A site built mostly from β-strands poses an awkward chemical problem: greasy side chains lie beside amides and charges, and a binder must cover the former without stranding the latter away from water. Here the site belonged to a PaaI family thioesterase from Bacillaceae, and its partner was a 92-residue minibinder.

Target sequence: MDLIDVANLPIELKEIVEEYRKGSHWQHMNFEVQSINKGFVSLKLTNREEFNNIKGTIHGGILAALLDTTMGMTARTMLKGSPVTIQLNIQYVKPVINETIFSKSKMINISRQVCFLEGQIFDEADNLIAFATGSFKVS

Starting binder sequence: SKPDVIELNKKAEAELEFDLPPVVVFVIYEDEKGKVRVMRVKIKNIKGKKATIDFSKVVKDSDEIKVVPIIAVAEDGSTQQIKPDKLRRKKN

The predicted pose of the binder on its target:
Amino acid sequence: MDLIDVANLPIELKEIVEEYRKGSHWQHMNFEVQSINKGFVSLKLTNREEFNNIKGTIHGGILAALLDTTMGMTARTMLKGSPVTIQLNIQYVKPVINETIFSKSKMINISRQVCFLEGQIFDEADNLIAFATGSFKVS
Amino acid sequence: SKPDVIELNKKAEAELEFDLPPVVVFVIYEDEKGKVRVMRVKIKNIKGKKATIDFSKVVKDSDEIKVVPIIAVAEDGSTQQIKPDKLRRKKN
Repeated sequence: MDLIDVANLPIELKEIVEEYRKGSHWQHMNFEVQSINKGFVSLKLTNREEFNNIKGTIHGGILAALLDTTMGMTARTMLKGSPVTIQLNIQYVKPVINETIFSKSKMINISRQVCFLEGQIFDEADNLIAFATGSFKVS
Repeated sequence: SKPDVIELNKKAEAELEFDLPPVVVFVIYEDEKGKVRVMRVKIKNIKGKKATIDFSKVVKDSDEIKVVPIIAVAEDGSTQQIKPDKLRRKKN
């Protein structure tokens, strides 16, 4: 079952999930929450043909959007307020063809109102697709 | 030309120089089955821009490991990539 049990989440995390689920970008991408804790988020993205580049692999911009959303959501569990991406550094490792992909993000460090995070994308066989570091702050 | 190799000591450690002192180091590498993985590795000693990095969890079953990059993150969040071709451990 890919759906988490929202009813059993702590109230703060439940409110964050509901906040993100109302977003038009979230709904357009059809992200699914796999796990959420303070300082950790995992999402699922089911592939669609419109995500592909001309070579038939998932566009790097789609992978970036998944990483940015996952990492920003993780920062939201740590910061009071809506975080804004300062920087996102991505190492693309492996192309993806017609596969569901998963992301996860963990906090590296937090200083004042800035959260530094890592993010990963992996496939169903646990192959690394992309790795990212980034920083997020509340404006 | 020769492959760029990080030589590890018997404890699977190497001293590396960074642009800034790292707070965390990641290794993206190809395991012995050809699967690409990422590992957060331990930083043991920091002396200015140099730090001893413990690669024992990366090279535990192999004497050589192919590196995609090594990624270091400094306290200010800046990220540096170090791109050797491989890690090589001395036997004994």

Every structure and binding effect described here was computed, not measured. Each mutant was made from, and compared with, the best design so far, called the template. Mutated positions always belong to the binder.

The first mutant changed V to Y at position 73; predicted target binding diminished. On strand 8, valine had rested against target T133. Tyrosine also reached target I108 and F116 and hydrogen-bonded to the G134 backbone, but binder T79 lost its hydrogen bond to T133. The ring may have disturbed the neighbouring fit.

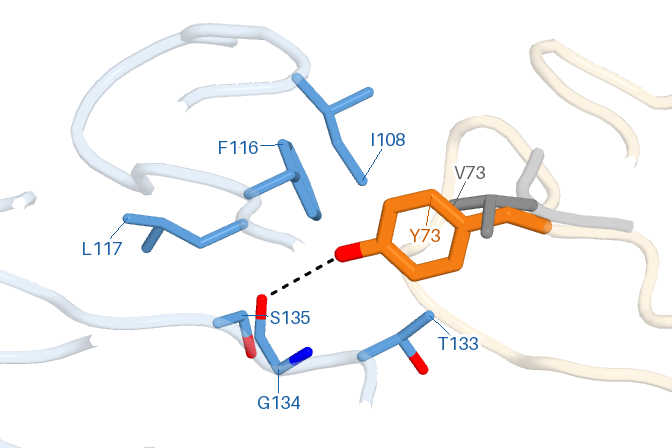
V to Y at position 73, with the old side chain gray, the new one orange, and target residues including I108, F116, T133 and G134 blue. Each close-up shows one of several predicted models, with close polar atoms joined by dashes; the text follows the consensus of the predictions, so the two can differ.

Under Q to D at position 81, computed affinity held steady, and the template was kept. Either side chain on strand 9 only grazed target Q91. Hydrogen bonds from binder K35 to target D126 and from binder T79 to target T133 disappeared at no evident cost.

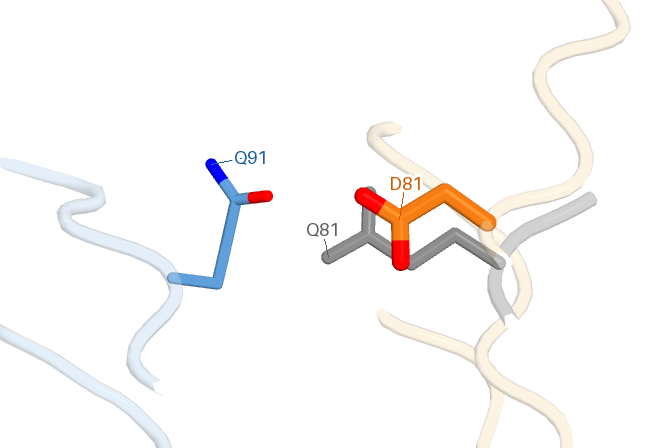
Q to D at position 81, beside target Q91.

The variant with V to P at position 38, D to S at 76 and T to I at 79 was expected to bind more weakly than the template. Proline kept target L128 and F131 but lost Q120, while residue 76 still brushed F116. Isoleucine traded the hydrogen bond to target T133 for packing there and on Q87 and N89. Proline lacks a backbone NH and may have unsettled strand 4, though its effect was not isolated.

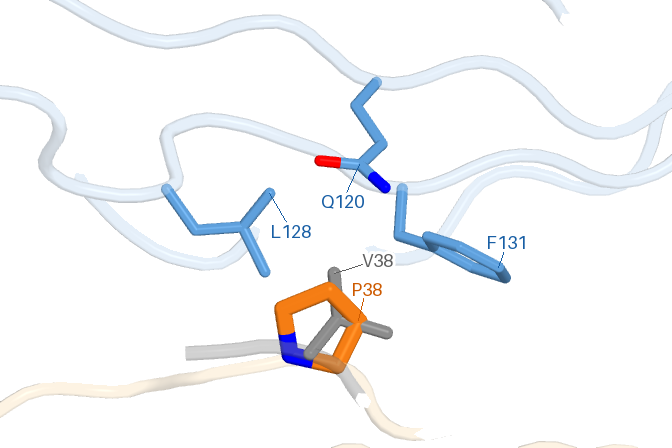
V to P at position 38, with target Q120, L128 and F131.

As modelled, K to A at position 35 with G to P at 77 left the binder holding the target less tightly. Alanine gave up lysine's hydrogen bonds to the target backbone at A125 and D126, and its packing on D126 and N127. Proline gained a backbone hydrogen bond to target Q87. Either the lost grip on the loop or a stiffened strand 9 could have been responsible.

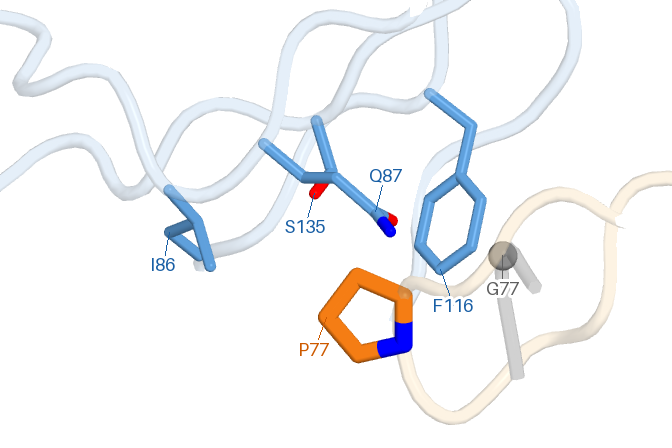
G to P at position 77, near target Q87 and F116.

The next mutant changed V to Y at position 36; predicted binding was enhanced, and it became the template. On strand 4, valine had touched only target V93. Tyrosine covered K94 too, and its backbone hydrogen-bonded to that of target L128. Binder R37 and R40 gained salt bridges to target D126 and E118 respectively, although binder K35 lost its bond to D126. The broad ring plausibly seated the whole strand better.

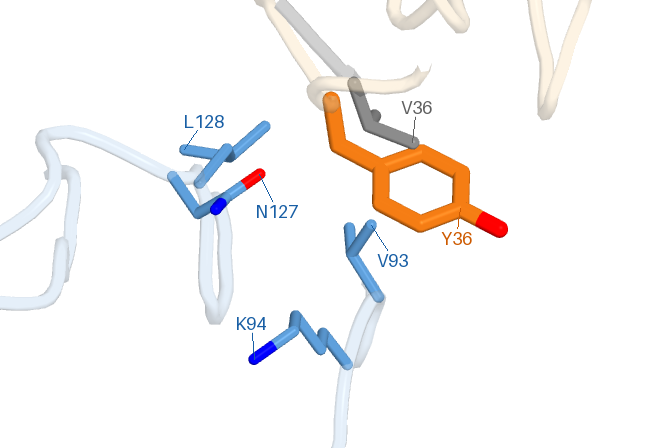
V to Y at position 36, with target V93, K94, N127 and L128.

Under R to W at position 37, D to L at 76 and G to Y at 77, computed affinity went down. Tryptophan forfeited the salt bridge and hydrogen bond to target D126, and leucine, in a loop, found no lasting partner. Tyrosine added packing on target V114, F116 and S135, apparently too little compensation.

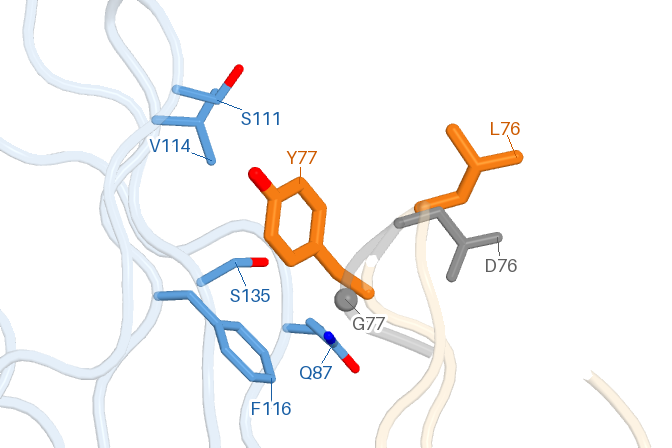
G to Y at position 77 and D to L at 76, with target Q87, V114, F116 and S135.

The variant with F to R at position 26, Y to R at 36 and T to F at 79 was expected to bind far more weakly than the template. No reliable bound arrangement emerged, so its contacts are unknown. The two original rings had covered target I108, F131 and V93, and putting charges against such nonpolar surface was probably costly.

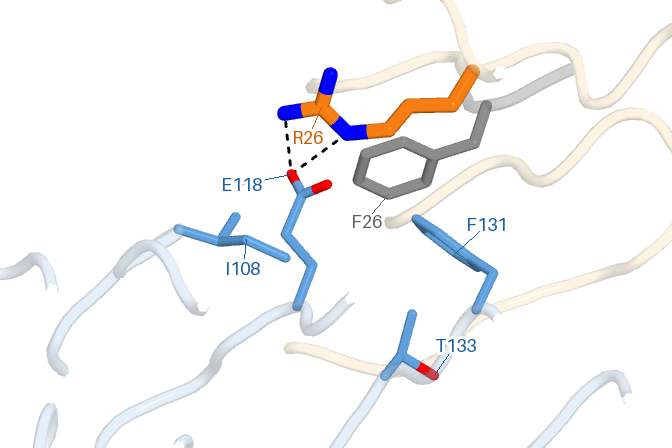
F to R at position 26, with target I108, E118, F131 and T133.

By prediction, R to H at positions 37 and 40, with T to H at 79, loosened the binder's hold. The salt bridges to target D126 and E118 vanished, as suits a shorter, mostly neutral side chain. Binder H79 kept the hydrogen bond to target T133 and added packing on N89.

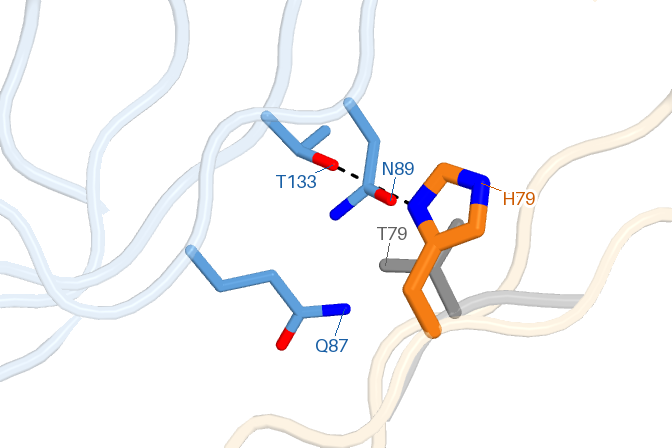
T to H at position 79, with target Q87, N89 and T133.

Another mutant combined F to V at position 26 with Y to W at 36; modelled binding diminished. On strand 3, phenylalanine had spanned target I108, E118 and F131, whereas valine reached only F131. Tryptophan kept target V93 and the backbone bond to L128 but lost K94. Both positions covered less, so either could have contributed.

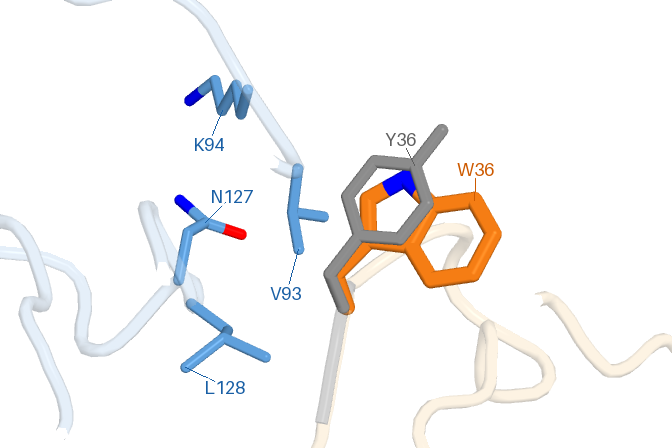
Y to W at position 36, with target V93, K94, N127 and L128.

Under F to W at position 26, predicted affinity held steady, and the mutation was not adopted. Tryptophan kept phenylalanine's partners, added target T133 and hydrogen-bonded to E118, which lost its salt bridge with binder R40. A larger ring fitted, but gain and loss may have cancelled.

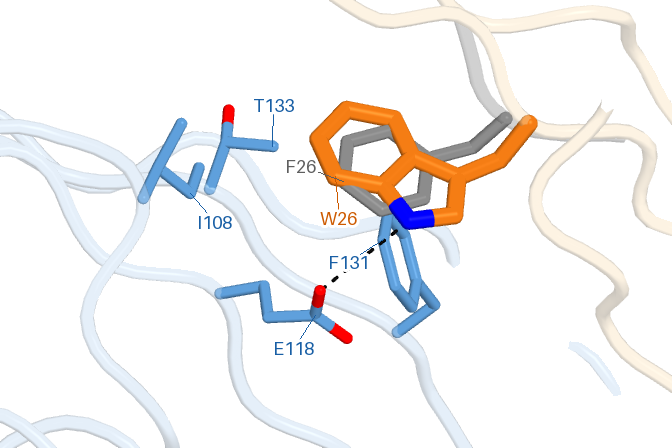
F to W at position 26, with target I108, E118, F131 and T133.

The variant with only R to H at position 37 was expected to bind on par with the template, which stayed. Histidine lost both bonds to target D126, while binder K35 settled against that residue. This salt bridge thus seemed dispensable, pointing to position 40 or 79 as the triple histidine mutant's weakness.

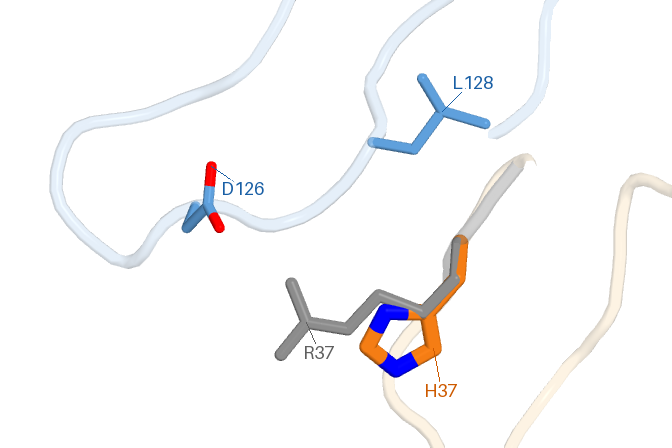
R to H at position 37, with target D126 and L128.

In the model, R to L at position 37 with R to H at 40 left the binder gripping less tightly. Leucine only skimmed target D126 and L128, and binder H40 lost touch with target E118. Since position 37 had tolerated losing its charge, suspicion fell on position 40, although leucine was not tested alone.

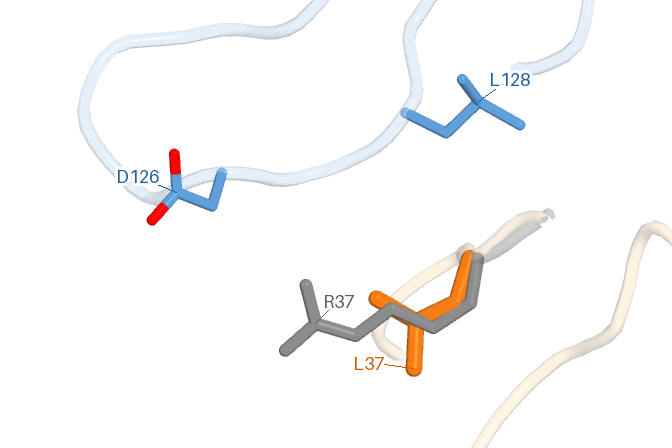
R to L at position 37, with target D126 and L128.

A further mutant paired I to V at position 28 with G to D at 77; predicted binding diminished. Isoleucine on strand 3 had lain against target Q91, L128 and F131, but valine, one carbon smaller, made only glancing contacts. Aspartate brought a charge against target F116. Binder V24 also lost target I108, and binder T79 its hydrogen bond. Thinner packing or the new charge could explain the result.

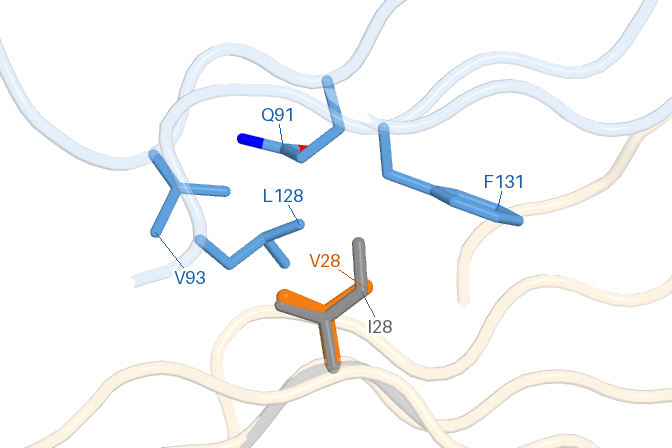
I to V at position 28, with target Q91, V93, L128 and F131.

Under F to I at position 26, E to P at 75 and Q to Y at 81, computed affinity went down. Isoleucine, like valine earlier, retained only target F131. Proline stayed peripheral in its loop, and tyrosine gained packing and a hydrogen bond at target N89. The missing ring at position 26 was again a plausible cause.

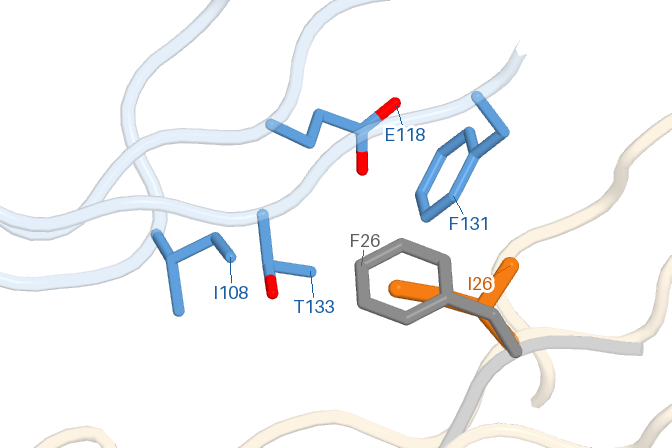
F to I at position 26, with target I108, E118, F131 and T133.

The variant with V to R at position 23 and R to K at 37 was expected to bind more strongly, and became the template. Valine on strand 3 had no stable partner, whereas the long arginine lay against target N109 and hydrogen-bonded to it. Lysine gave up the bonds to target D126, and binder R40 lost its salt bridge, but binder I28 and Y36 extended their packing. The reach to N109 may have helped, though the mutations were not separated.

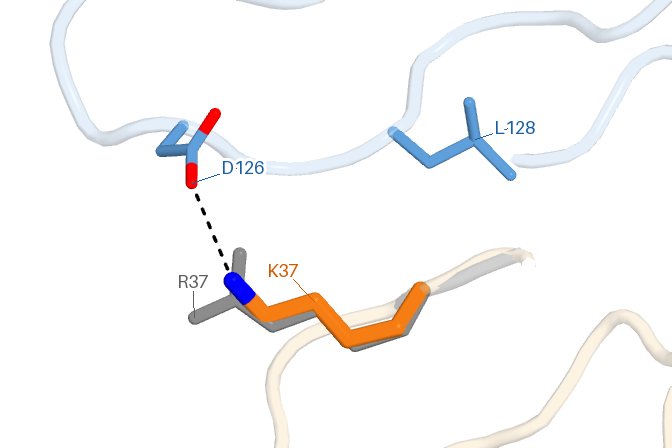
R to K at position 37, with target D126 and L128.

By prediction, L to K at position 20, E to K at 75 and Q to V at 81 tightened the binder's hold, and all three were kept. Loop residue 20 still made no lasting contact, residue 75 merely brushed target F116, and valine lost glutamine's hydrogen bond to target Q91. These contacts did not explain the gain.

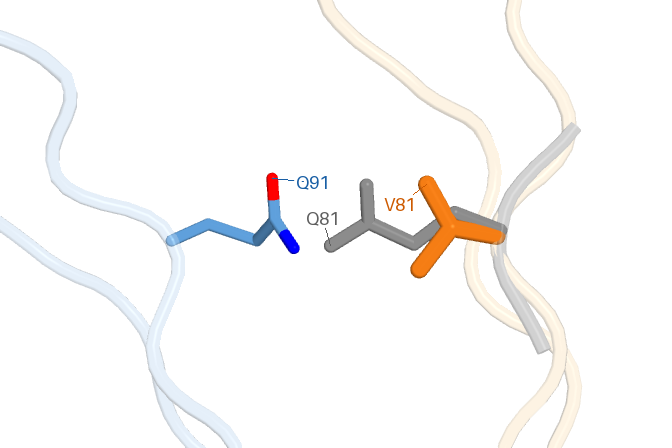
Q to V at position 81, beside target Q91.

That mutant was the best overall, predicted to bind far better than the start and with a confidently modelled interface. It carried K20, R23, Y36, K37, K75 and V81.

Final binder sequence: SKPDVIELNKKAEAELEFDKPPRVVFVIYEDEKGKYKVMRVKIKNIKGKKATIDFSKVVKDSDEIKVVPIIAVAKDGSTQVIKPDKLRRKKN

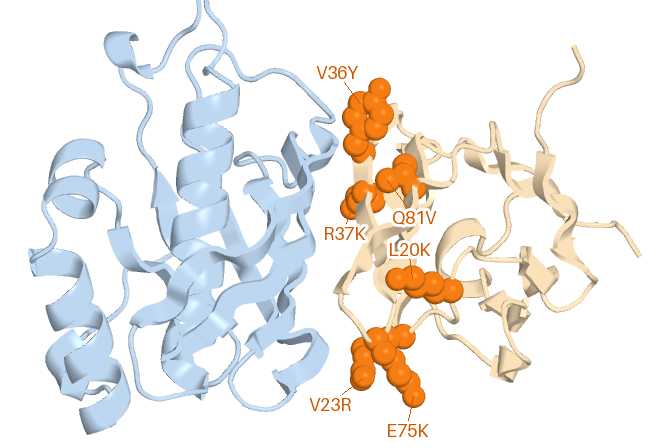
The final complex, with the target pale blue, the binder pale orange, and side chains that differ from the start as orange spheres.

The predictions favored a nonpolar centre over target I108, L128 and F131: an aromatic ring at binder position 26, flanked by V24, I28, V38 and I71. They favored tyrosine at position 36, the only mutation to help on its own, lying across target V93 and K94. Around the rim, the best design used long, basic side chains, with binder R23 at target N109, binder K35 at the target A125 backbone, and binder R40 once more bridging to target E118. Position 37 was more forgiving. The predictions disfavored tyrosine at 73 and, judging only from combined mutations, smaller or charged residues in the centre, proline at 38, histidine at 40 and replacements for glycine at 77.